# Side-chain changes in an antibody against a DUF7793 protein

The target is a DUF7793 domain-containing protein from Bacteroidota, possibly just one domain of it. Its site spans an N-terminal strand region with adjoining loops, a helix, and the loop that follows the helix.

Target sequence: MDHKMWYDTDNDILCLEFTRDYLLEDVDPVINRSIELLEGKPYRQMMIFISKTAKVENRETREKTSQAFVTANIQDVAFVGGSAANRMIAKVMLKTGAVKTQGDFFKSKENGIQWLKSKR

The binder is an antibody Fv, which starts as: VH: EVQLVQSGAEVKKPGESLKISCKGSGYTFTNFEIGWVRQMPGKGLEWMGVIDPLNSNTRYSPSFQGQVTISADKSISTAYLQWSSLKASDTAMYYCARAALVKKRGIEGYEMAVWGKGTTVTVSS VL: QSVLTQPPSASGTPGQRVTISCSGSSSNIGSNDVYWYQQLPGTAPKLFIYRNKHRPSGVPDRFSGSKSGTSASLAISGLRSEDEADYYCAATDSSLSADVFGTGTKVTVL

Here is the predicted structure of the unmutated complex.
Amino acid sequence: MDHKMWYDTDNDILCLEFTRDYLLEDVDPVINRSIELLEGKPYRQMMIFISKTAKVENRETREKTSQAFVTANIQDVAFVGGSAANRMIAKVMLKTGAVKTQGDFFKSKENGIQWLKSKR
Amino acid sequence: EVQLVQSGAEVKKPGESLKISCKGSGYTFTNFEIGWVRQMPGKGLEWMGVIDPLNSNTRYSPSFQGQVTISADKSISTAYLQWSSLKASDTAMYYCARAALVKKRGIEGYEMAVWGKGTTVTVSS
Amino acid sequence: QSVLTQPPSASGTPGQRVTISCSGSSSNIGSNDVYWYQQLPGTAPKLFIYRNKHRPSGVPDRFSGSKSGTSASLAISGLRSEDEADYYCAATDSSLSADVFGTGTKVTVL
Repeated sequence: MDHKMWYDTDNDILCLEFTRDYLLEDVDPVINRSIELLEGKPYRQMMIFISKTAKVENRETREKTSQAFVTANIQDVAFVGGSAANRMIAKVMLKTGAVKTQGDFFKSKENGIQWLKSKR
Repeated sequence: EVQLVQSGAEVKKPGESLKISCKGSGYTFTNFEIGWVRQMPGKGLEWMGVIDPLNSNTRYSPSFQGQVTISADKSISTAYLQWSSLKASDTAMYYCARAALVKKRGIEGYEMAVWGKGTTVTVSS
Repeated sequence: QSVLTQPPSASGTPGQRVTISCSGSSSNIGSNDVYWYQQLPGTAPKLFIYRNKHRPSGVPDRFSGSKSGTSASLAISGLRSEDEADYYCAATDSSLSADVFGTGTKVTVL
């Protein structure tokens, strides 16, 4: 898995940036890393940066990702950037996924941060 | 239990090569970076560099760029620090540490919460 | 050439408060978080303070950190004999694109 992950110490948010398309084989490593990086952190929140050229591979990948957020007890996910098509797919994925994990899409990093903080 | 196990003490002569190791256990090795820190006898700590074991991307302190090679073999959860030709001034204790990438205002840094016990390297004629 | 400067030593008697300064610049402490490490004699460093003031689990609350401008400080209240160690500050330096350690302070308990 070569997607970039880091912890934003200003906002206490785990960040993920897709460096290429998000594939089915990425789901388990990303979620495992998310669990380990969120250990001992005050909030179980993620921000996911979607480039205009990256896409989620298929329906199976989206379904597995939705279930993985629930299993990892990730409570809130903000998606930032991406194409209009990618944003629509992310919104549908979150609506049909787990009731327990909240998610929304934002054009700007700042709006995503404010939304995540409002859920605290 | 998260542990970093470093290879044993080394006694070498100037001009010899050396590769020392740092094996991680109790966690998913590719989920964290490994940093290396030098401590010369009676001196302070010096940050040498860091590796992401997943993709082998490295970052070196300017003082160590070109002086050592940091590498990793993720298949055996092991990071390495390597010299092609040792000098007497390489005599030191070398620590590895598990590092987590953090960002503040876009600036990348590393939190080093778990440390190995160190490898003593002695280089003398 | 250390970019983070600490006094070489500090001392106190048991129960006293000891403070250790760490002097940097706008490219490190001024812009980035400060970390503190304790190194007991003959052992590996241990993270004692992260992100200026937070303590990892297991670090006594008599240790506290602060930062102002381009300087940081570690305070040890209620000094104990087991606090005798070397203490290092650390921060990312954006101009070097690297982390840096301070010069170190040896704390002696009299």

Numbering runs sequentially along each chain rather than by an antibody scheme. Binder residues are labelled heavy or light, and all others belong to the target. Every structure and binding outcome here is computed, not measured. Each mutant is built on the current lead, the best design so far, and compared with it.

Mutant 1. The changes are tyrosine in place of heavy Phe32, which rests against helix residues Glu36 and Leu37, and histidine in place of heavy Lys104, which forms a salt bridge with Asp10. Relative to the current lead, they make the antibody a far poorer predicted binder. No reliable pose emerges. A crowded hydroxyl or a lost charge pair could be responsible, but the two cannot be separated.

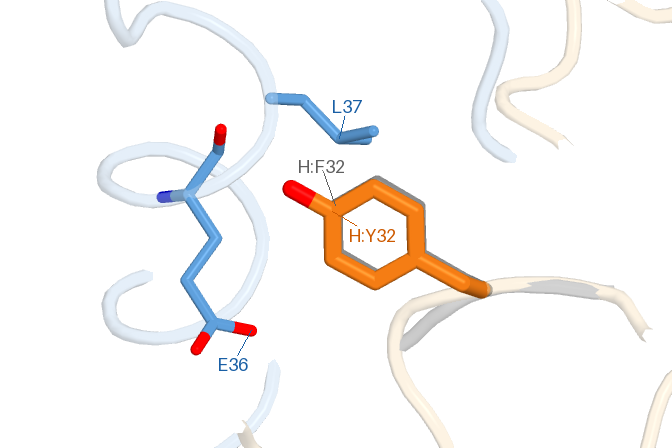
Tyrosine in place of heavy Phe32 near Glu36 and Leu37, laid onto the earlier pose, with the old side chain gray, the new one orange and target residues blue. Dashes in these pictures mark polar contacts in a single prediction; the text counts only contacts that most of the models share.

Mutant 2. This has alanine in place of heavy Thr28, which hydrogen bonds to Asn32 and Glu36, and phenylalanine in place of heavy Leu54, which lies against Met1. Carrying both, the antibody forms a much weaker predicted interaction than the current lead. Its placement becomes uncertain. Alanine lacks the bonding hydroxyl and phenylalanine adds rigid bulk, so either might be at fault.

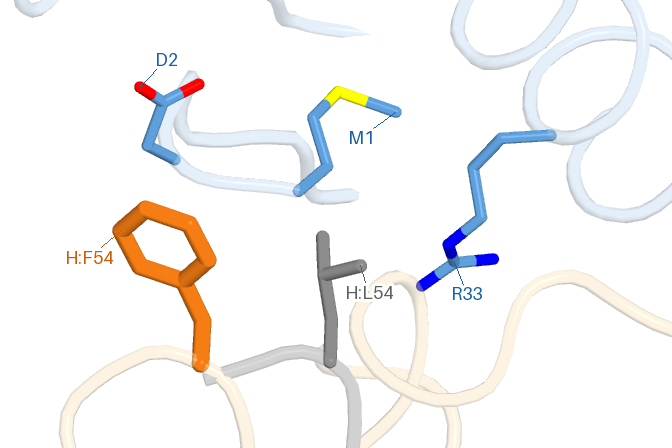
Phenylalanine in place of heavy Leu54, with target Met1, Asp2 and Arg33.

Mutant 3. Glutamate goes in place of heavy Lys103 in CDR-H3. The lysine lies against Trp6, makes backbone hydrogen bonds with Tyr7 and Thr9, and sits near the like charge of Lys4. Predicted affinity falls far below that of the current lead, and the complex has no dependable pose. Reversing the charge looks attractive beside Lys4, but lysine's long hydrocarbon stem may matter more as a partner for the tryptophan ring.

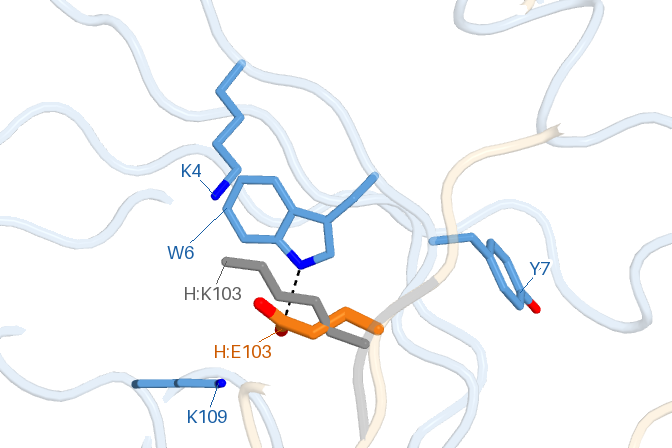
Glutamate in place of heavy Lys103, with target Lys4, Trp6, Tyr7 and Lys109.

Mutant 4. Let's talk about aspartate in place of heavy Asn31 and tryptophan in place of heavy Phe32. The asparagine hydrogen bonds to Asn32, Glu36 and, through the backbone, Arg33, while the phenylalanine contacts Glu36 and Leu37. The pair is predicted to hurt binding badly, leaving no trustworthy pose. Plausible causes are a negative charge beside Glu36 and a ring too large for this spot.

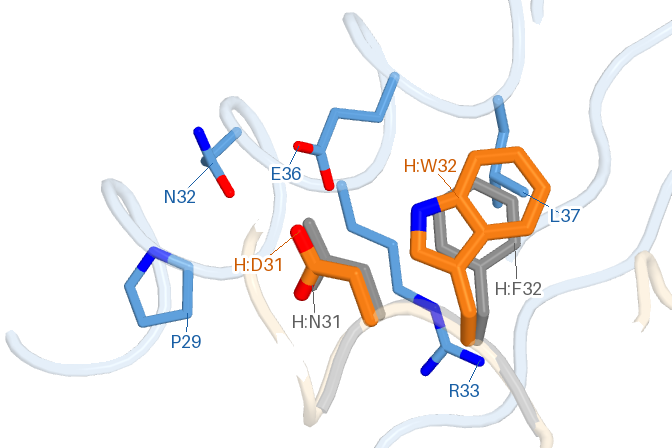
Aspartate and tryptophan in place of heavy Asn31 and Phe32, laid onto the earlier pose near Asn32, Arg33, Glu36 and Leu37.

Mutant 5. Here histidine goes in place of heavy Lys103, the residue lying along Trp6 and bonding to Tyr7 and Thr9. The change makes the antibody a much poorer predicted binder than the current lead, again without a settled pose. Since an acid and a mostly neutral ring both fare badly, the position probably needs lysine's length and flexibility, its positive charge, or both.

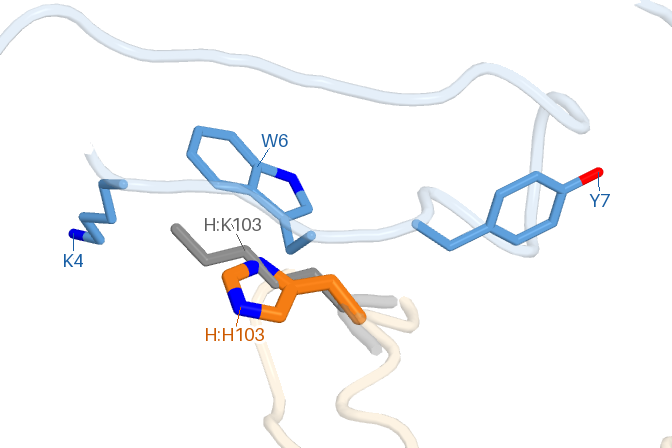
Histidine in place of heavy Lys103, with target Lys4, Trp6 and Tyr7.

Mutant 6. The only change is aspartate in place of heavy Asn31, which contacts Asn32, Arg33 and Glu36. The modelled interaction is far weaker than that of the current lead, and no clear pose is found. Aspartate keeps asparagine's shape but cannot donate side-chain hydrogen bonds, and it may repel Glu36. This change alone could account for mutant 4, so the tryptophan there remains unjudged.

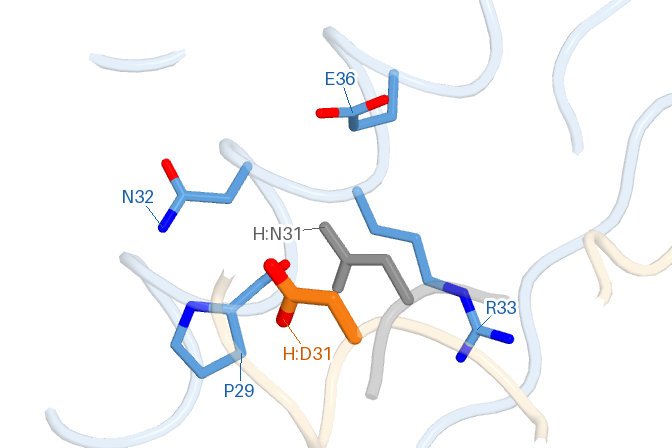
Aspartate in place of heavy Asn31, with target Pro29, Asn32, Arg33 and Glu36.

Mutant 7. Glutamate in place of heavy Lys103, the partner of Trp6, Tyr7 and Thr9, now comes with alanine in place of light Pro56, which has no lasting target contact. Computed affinity stands far below that of the current lead, with the pose unresolved. The glutamate does this alone, so we learn only that the alanine does not rescue it.

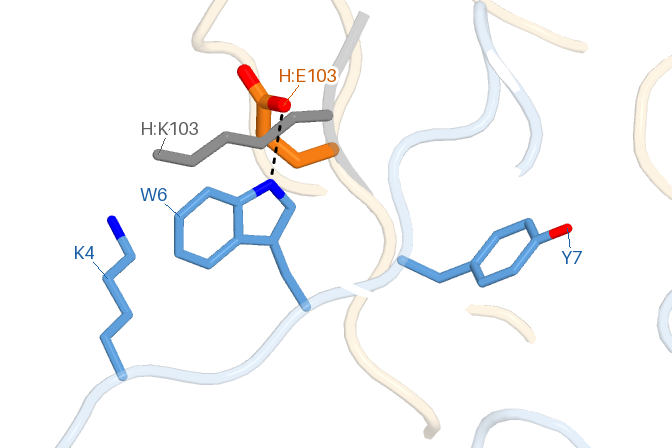
Glutamate in place of heavy Lys103, beside target Lys4, Trp6 and Tyr7.

Mutant 8. Consider alanine in place of heavy Asn31, which bonds to the helix, and serine in place of heavy Leu101, which lies against Trp6 and pairs backbone to backbone with Tyr7. Together they are predicted to hurt binding severely. The antibody cannot be placed reliably. Losing an amide at the helix and a hydrophobic group at the strand may weaken both patches at once.

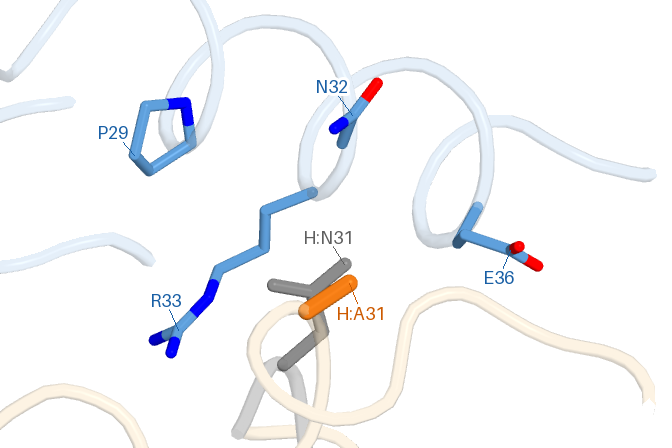
Alanine in place of heavy Asn31, with target Pro29, Asn32, Arg33 and Glu36.

Mutant 9. This has glutamine in place of heavy Leu54, the CDR-H2 residue against Met1. Relative to the current lead, the change makes the antibody a better predicted binder, and it is carried forward. Glutamine still lies against Met1, while heavy Thr28 loses a hydrogen bond to Glu36 and heavy Asn31 loses its packing there. A polar tip may suit the target's chain end, but the contacts do not explain the gain.

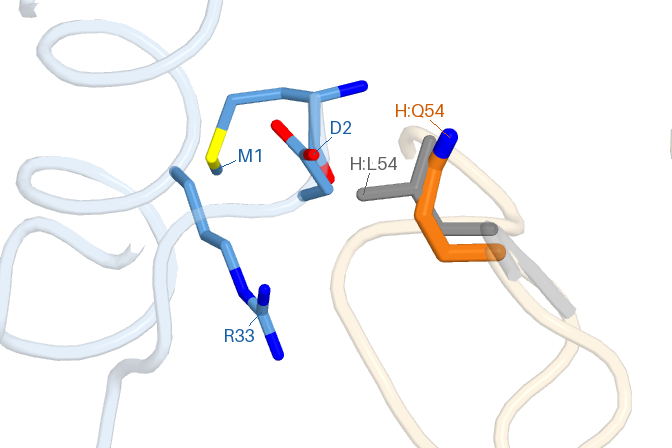
Glutamine in place of heavy Leu54, with target Met1, Asp2 and Arg33.

Mutant 10. Glutamine goes in place of both heavy Tyr27, which only grazes Glu36, and light Asn32, which has no persistent target contact. Carrying these, the antibody forms a stronger predicted interaction than the current lead, and both are kept. Neither glutamine holds a contact. Instead, Arg33 gains a backbone hydrogen bond with heavy Thr30 and a salt bridge with heavy Asp52. Heavy Thr28 loses its bonds to Asn32 and Glu36, and heavy Asn31 trades its hydrogen bond to Asn32 for packing. The benefit may come from resettling around Arg33, though neither change can be credited alone.

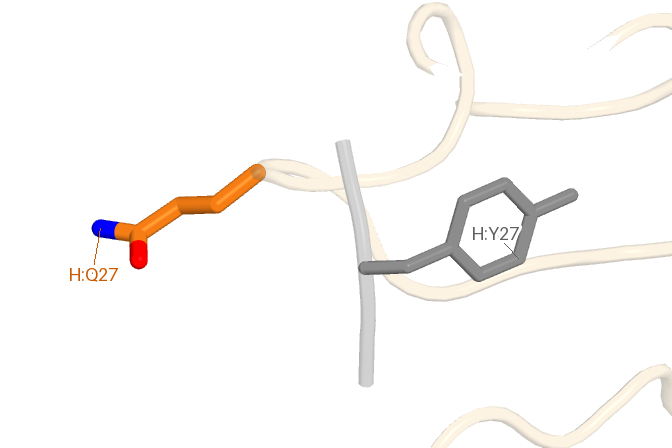
Glutamine in place of heavy Tyr27, with the old binder laid onto the new pose and no target residue close enough to draw.

Mutant 11. The changes are threonine in place of heavy Asn55, which brushes Met1 and Asp2, and glutamine in place of heavy Glu111, which in the current lead forms a salt bridge with Lys41. Predicted affinity stands below that of the lead. The threonine settles against Asp2, but the glutamine makes no steady contact. The lost charge pair is the likelier cause, although it is not tested separately.

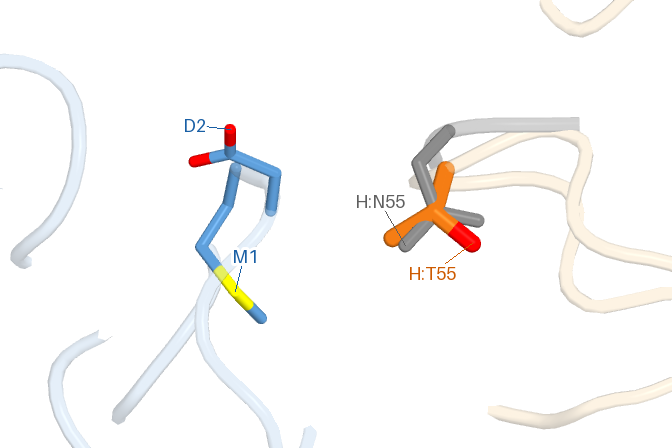
Threonine in place of heavy Asn55, with target Met1 and Asp2.

Mutant 12. Let's talk about asparagine in place of heavy Phe32, whose ring now rests on Glu36. It is predicted to hurt binding. The asparagine only skims Arg33, Glu36 and Leu37, and heavy Arg98 loses a salt bridge with Glu39, although heavy Gln54 gains a hydrogen bond to the Met1 backbone. A small polar side chain probably cannot cover the helix surface as the phenyl ring does.

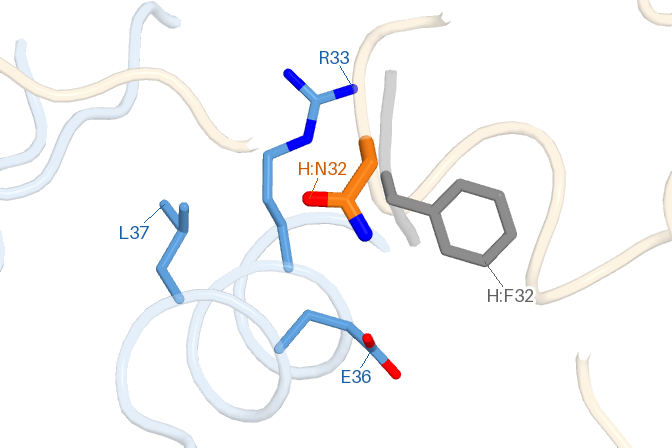
Asparagine in place of heavy Phe32, with target Arg33, Glu36 and Leu37.

Mutant 13. This has glycine in place of heavy Ala100, which lightly contacts Leu37, and methionine in place of heavy Leu101, the partner of Trp6 and Tyr7. They make the antibody a far poorer predicted binder than the current lead. Both new residues keep the old contacts, and light Tyr50 gains a hydrogen bond to the Gly40 backbone. However, the salt bridges from heavy Arg98 to Glu39 and heavy Lys104 to Asp10 vanish, as does the backbone bond between heavy Asn31 and Arg33. Two more flexible residues may loosen CDR-H3 and disturb contacts farther away.

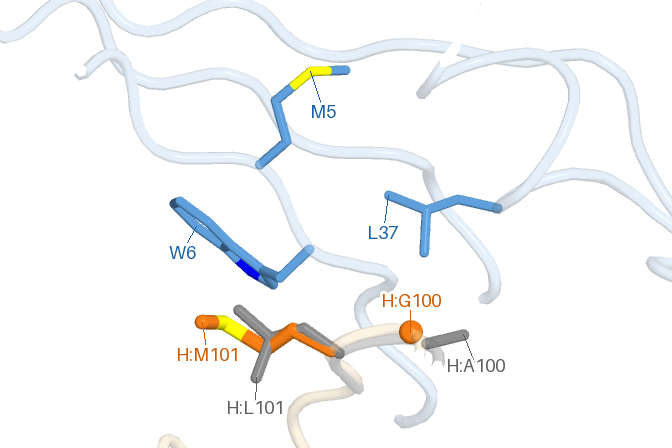
Glycine and methionine in place of heavy Ala100 and Leu101, with target Met5, Trp6 and Leu37.

Mutant 14. Tyrosine goes in place of light Asp33, which makes only glancing contact with Thr9. The predicted interaction is much weaker than that of the current lead, and no credible pose remains. So faint a contact does not explain the loss. The ring may crowd the loop at Thr9 and Asp10, or the aspartate may help organize the antibody's own loops.

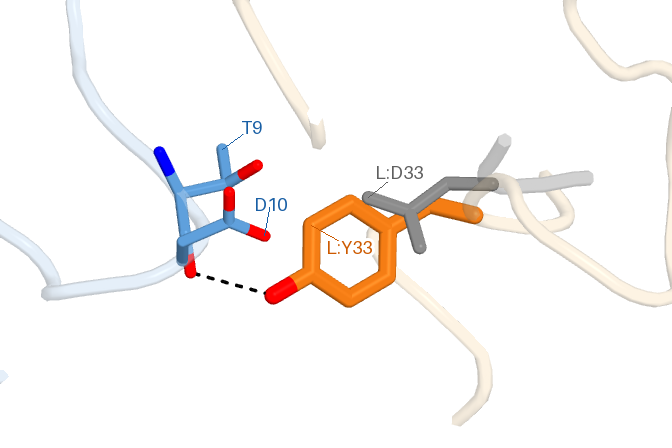
Tyrosine in place of light Asp33, with target Thr9 and Asp10.

Mutant 15. Here we have tryptophan in place of heavy Asn31, which lies against Asn32 and makes a backbone bond with Arg33, and aspartate in place of heavy Glu111, the partner of Lys41. Computed affinity drops far below that of the current lead, and the docking is uncertain. Tryptophan may not fit against the helix, or the shorter acid may not reach Lys41.

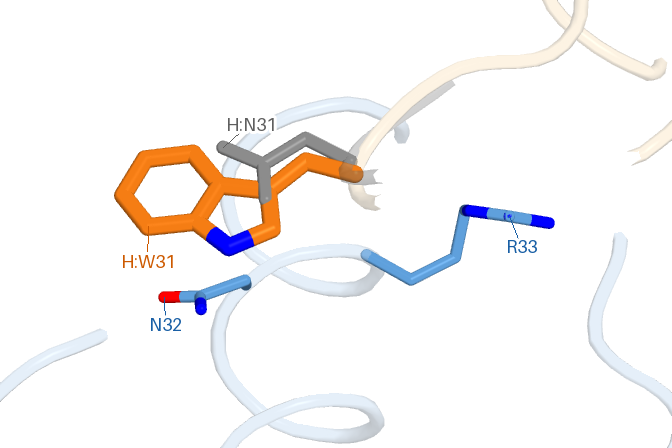
Tryptophan in place of heavy Asn31, laid onto the earlier pose beside target Asn32 and Arg33.

Mutant 16. Consider aspartate in place of heavy Asn55, at the fringe of Met1 and Asp2, and leucine in place of heavy Val102, which sits against Thr9. The pair is predicted to hurt binding greatly, with no well-defined pose. The new acid may repel Asp2, while leucine lacks the branch next to the backbone that favors an extended chain. Either could be responsible.

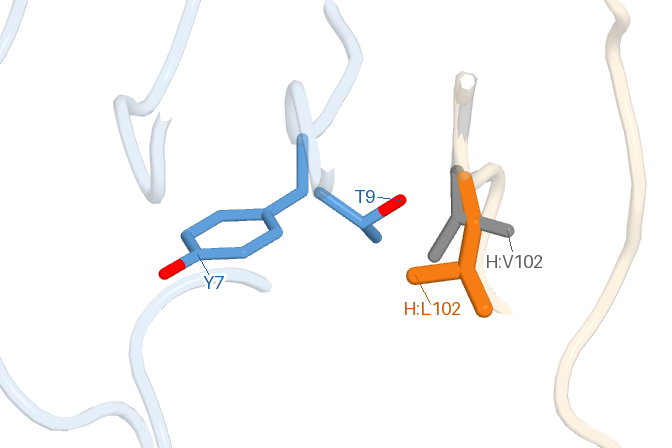
Leucine in place of heavy Val102, with target Tyr7 and Thr9.

Mutant 17. Leucine returns in place of heavy Gln54, against Met1, and isoleucine goes in place of heavy Val102, against Thr9. Relative to the current lead, these make the antibody a better predicted binder, and both are kept. Each residue retains its partner. Isoleucine preserves valine's branching and adds a carbon, which may improve the fit. It is a tempting explanation, since glutamine outdid leucine in mutant 9, but the background has changed and neither change is isolated.

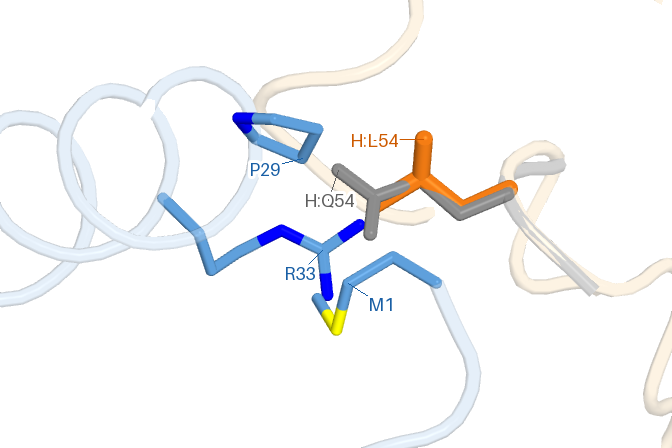
Leucine in place of heavy Gln54, with target Met1, Pro29 and Arg33.

Mutant 17 is the best design overall, with a confidently modelled interface and far better predicted binding than the start. Its net changes are glutamine in place of heavy Tyr27 and light Asn32, and isoleucine in place of heavy Val102.

Final sequence: VH: EVQLVQSGAEVKKPGESLKISCKGSGQTFTNFEIGWVRQMPGKGLEWMGVIDPLNSNTRYSPSFQGQVTISADKSISTAYLQWSSLKASDTAMYYCARAALIKKRGIEGYEMAVWGKGTTVTVSS VL: QSVLTQPPSASGTPGQRVTISCSGSSSNIGSQDVYWYQQLPGTAPKLFIYRNKHRPSGVPDRFSGSKSGTSASLAISGLRSEDEADYYCAATDSSLSADVFGTGTKVTVL

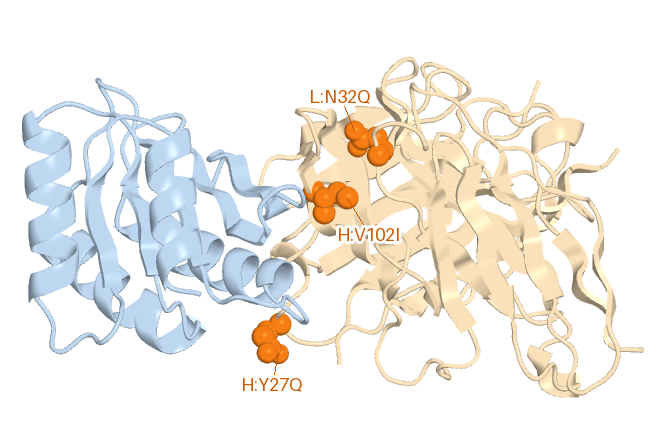
The final complex, with the target pale blue, the binder pale orange and side chains that differ from the start as orange spheres.

What does this target want? Along the strand and its adjoining loop, the predictions favor an extended CDR-H3 making backbone hydrogen bonds with Tyr7, Thr9 and Asp10. Heavy Leu101 and the long stem of heavy Lys103 cover Trp6, and a branched isoleucine or valine at heavy 102 meets Thr9. Positive side chains answer the nearby acids: heavy Lys104 pairs with Asp10, and light Arg51 with Asp12.

At the helix, they favor a small neutral amide at heavy 31, phenylalanine at heavy 32 against Glu36, and complementary charges. In the final model, heavy Asp52 pairs with Arg33, heavy Arg98 with Glu36, and heavy Glu111 with Lys41 just beyond the helix. Beside Met1, heavy 54 accepts leucine or glutamine.

The clearest things to avoid, each predicted to harm binding on its own, are glutamate or histidine at heavy 103, aspartate at heavy 31, asparagine at heavy 32 and tyrosine at light 33. Larger rings at heavy 31, 32 or 54, a more flexible CDR-H3 and replacement of heavy Glu111 also look unfavorable, though that evidence comes only from paired changes.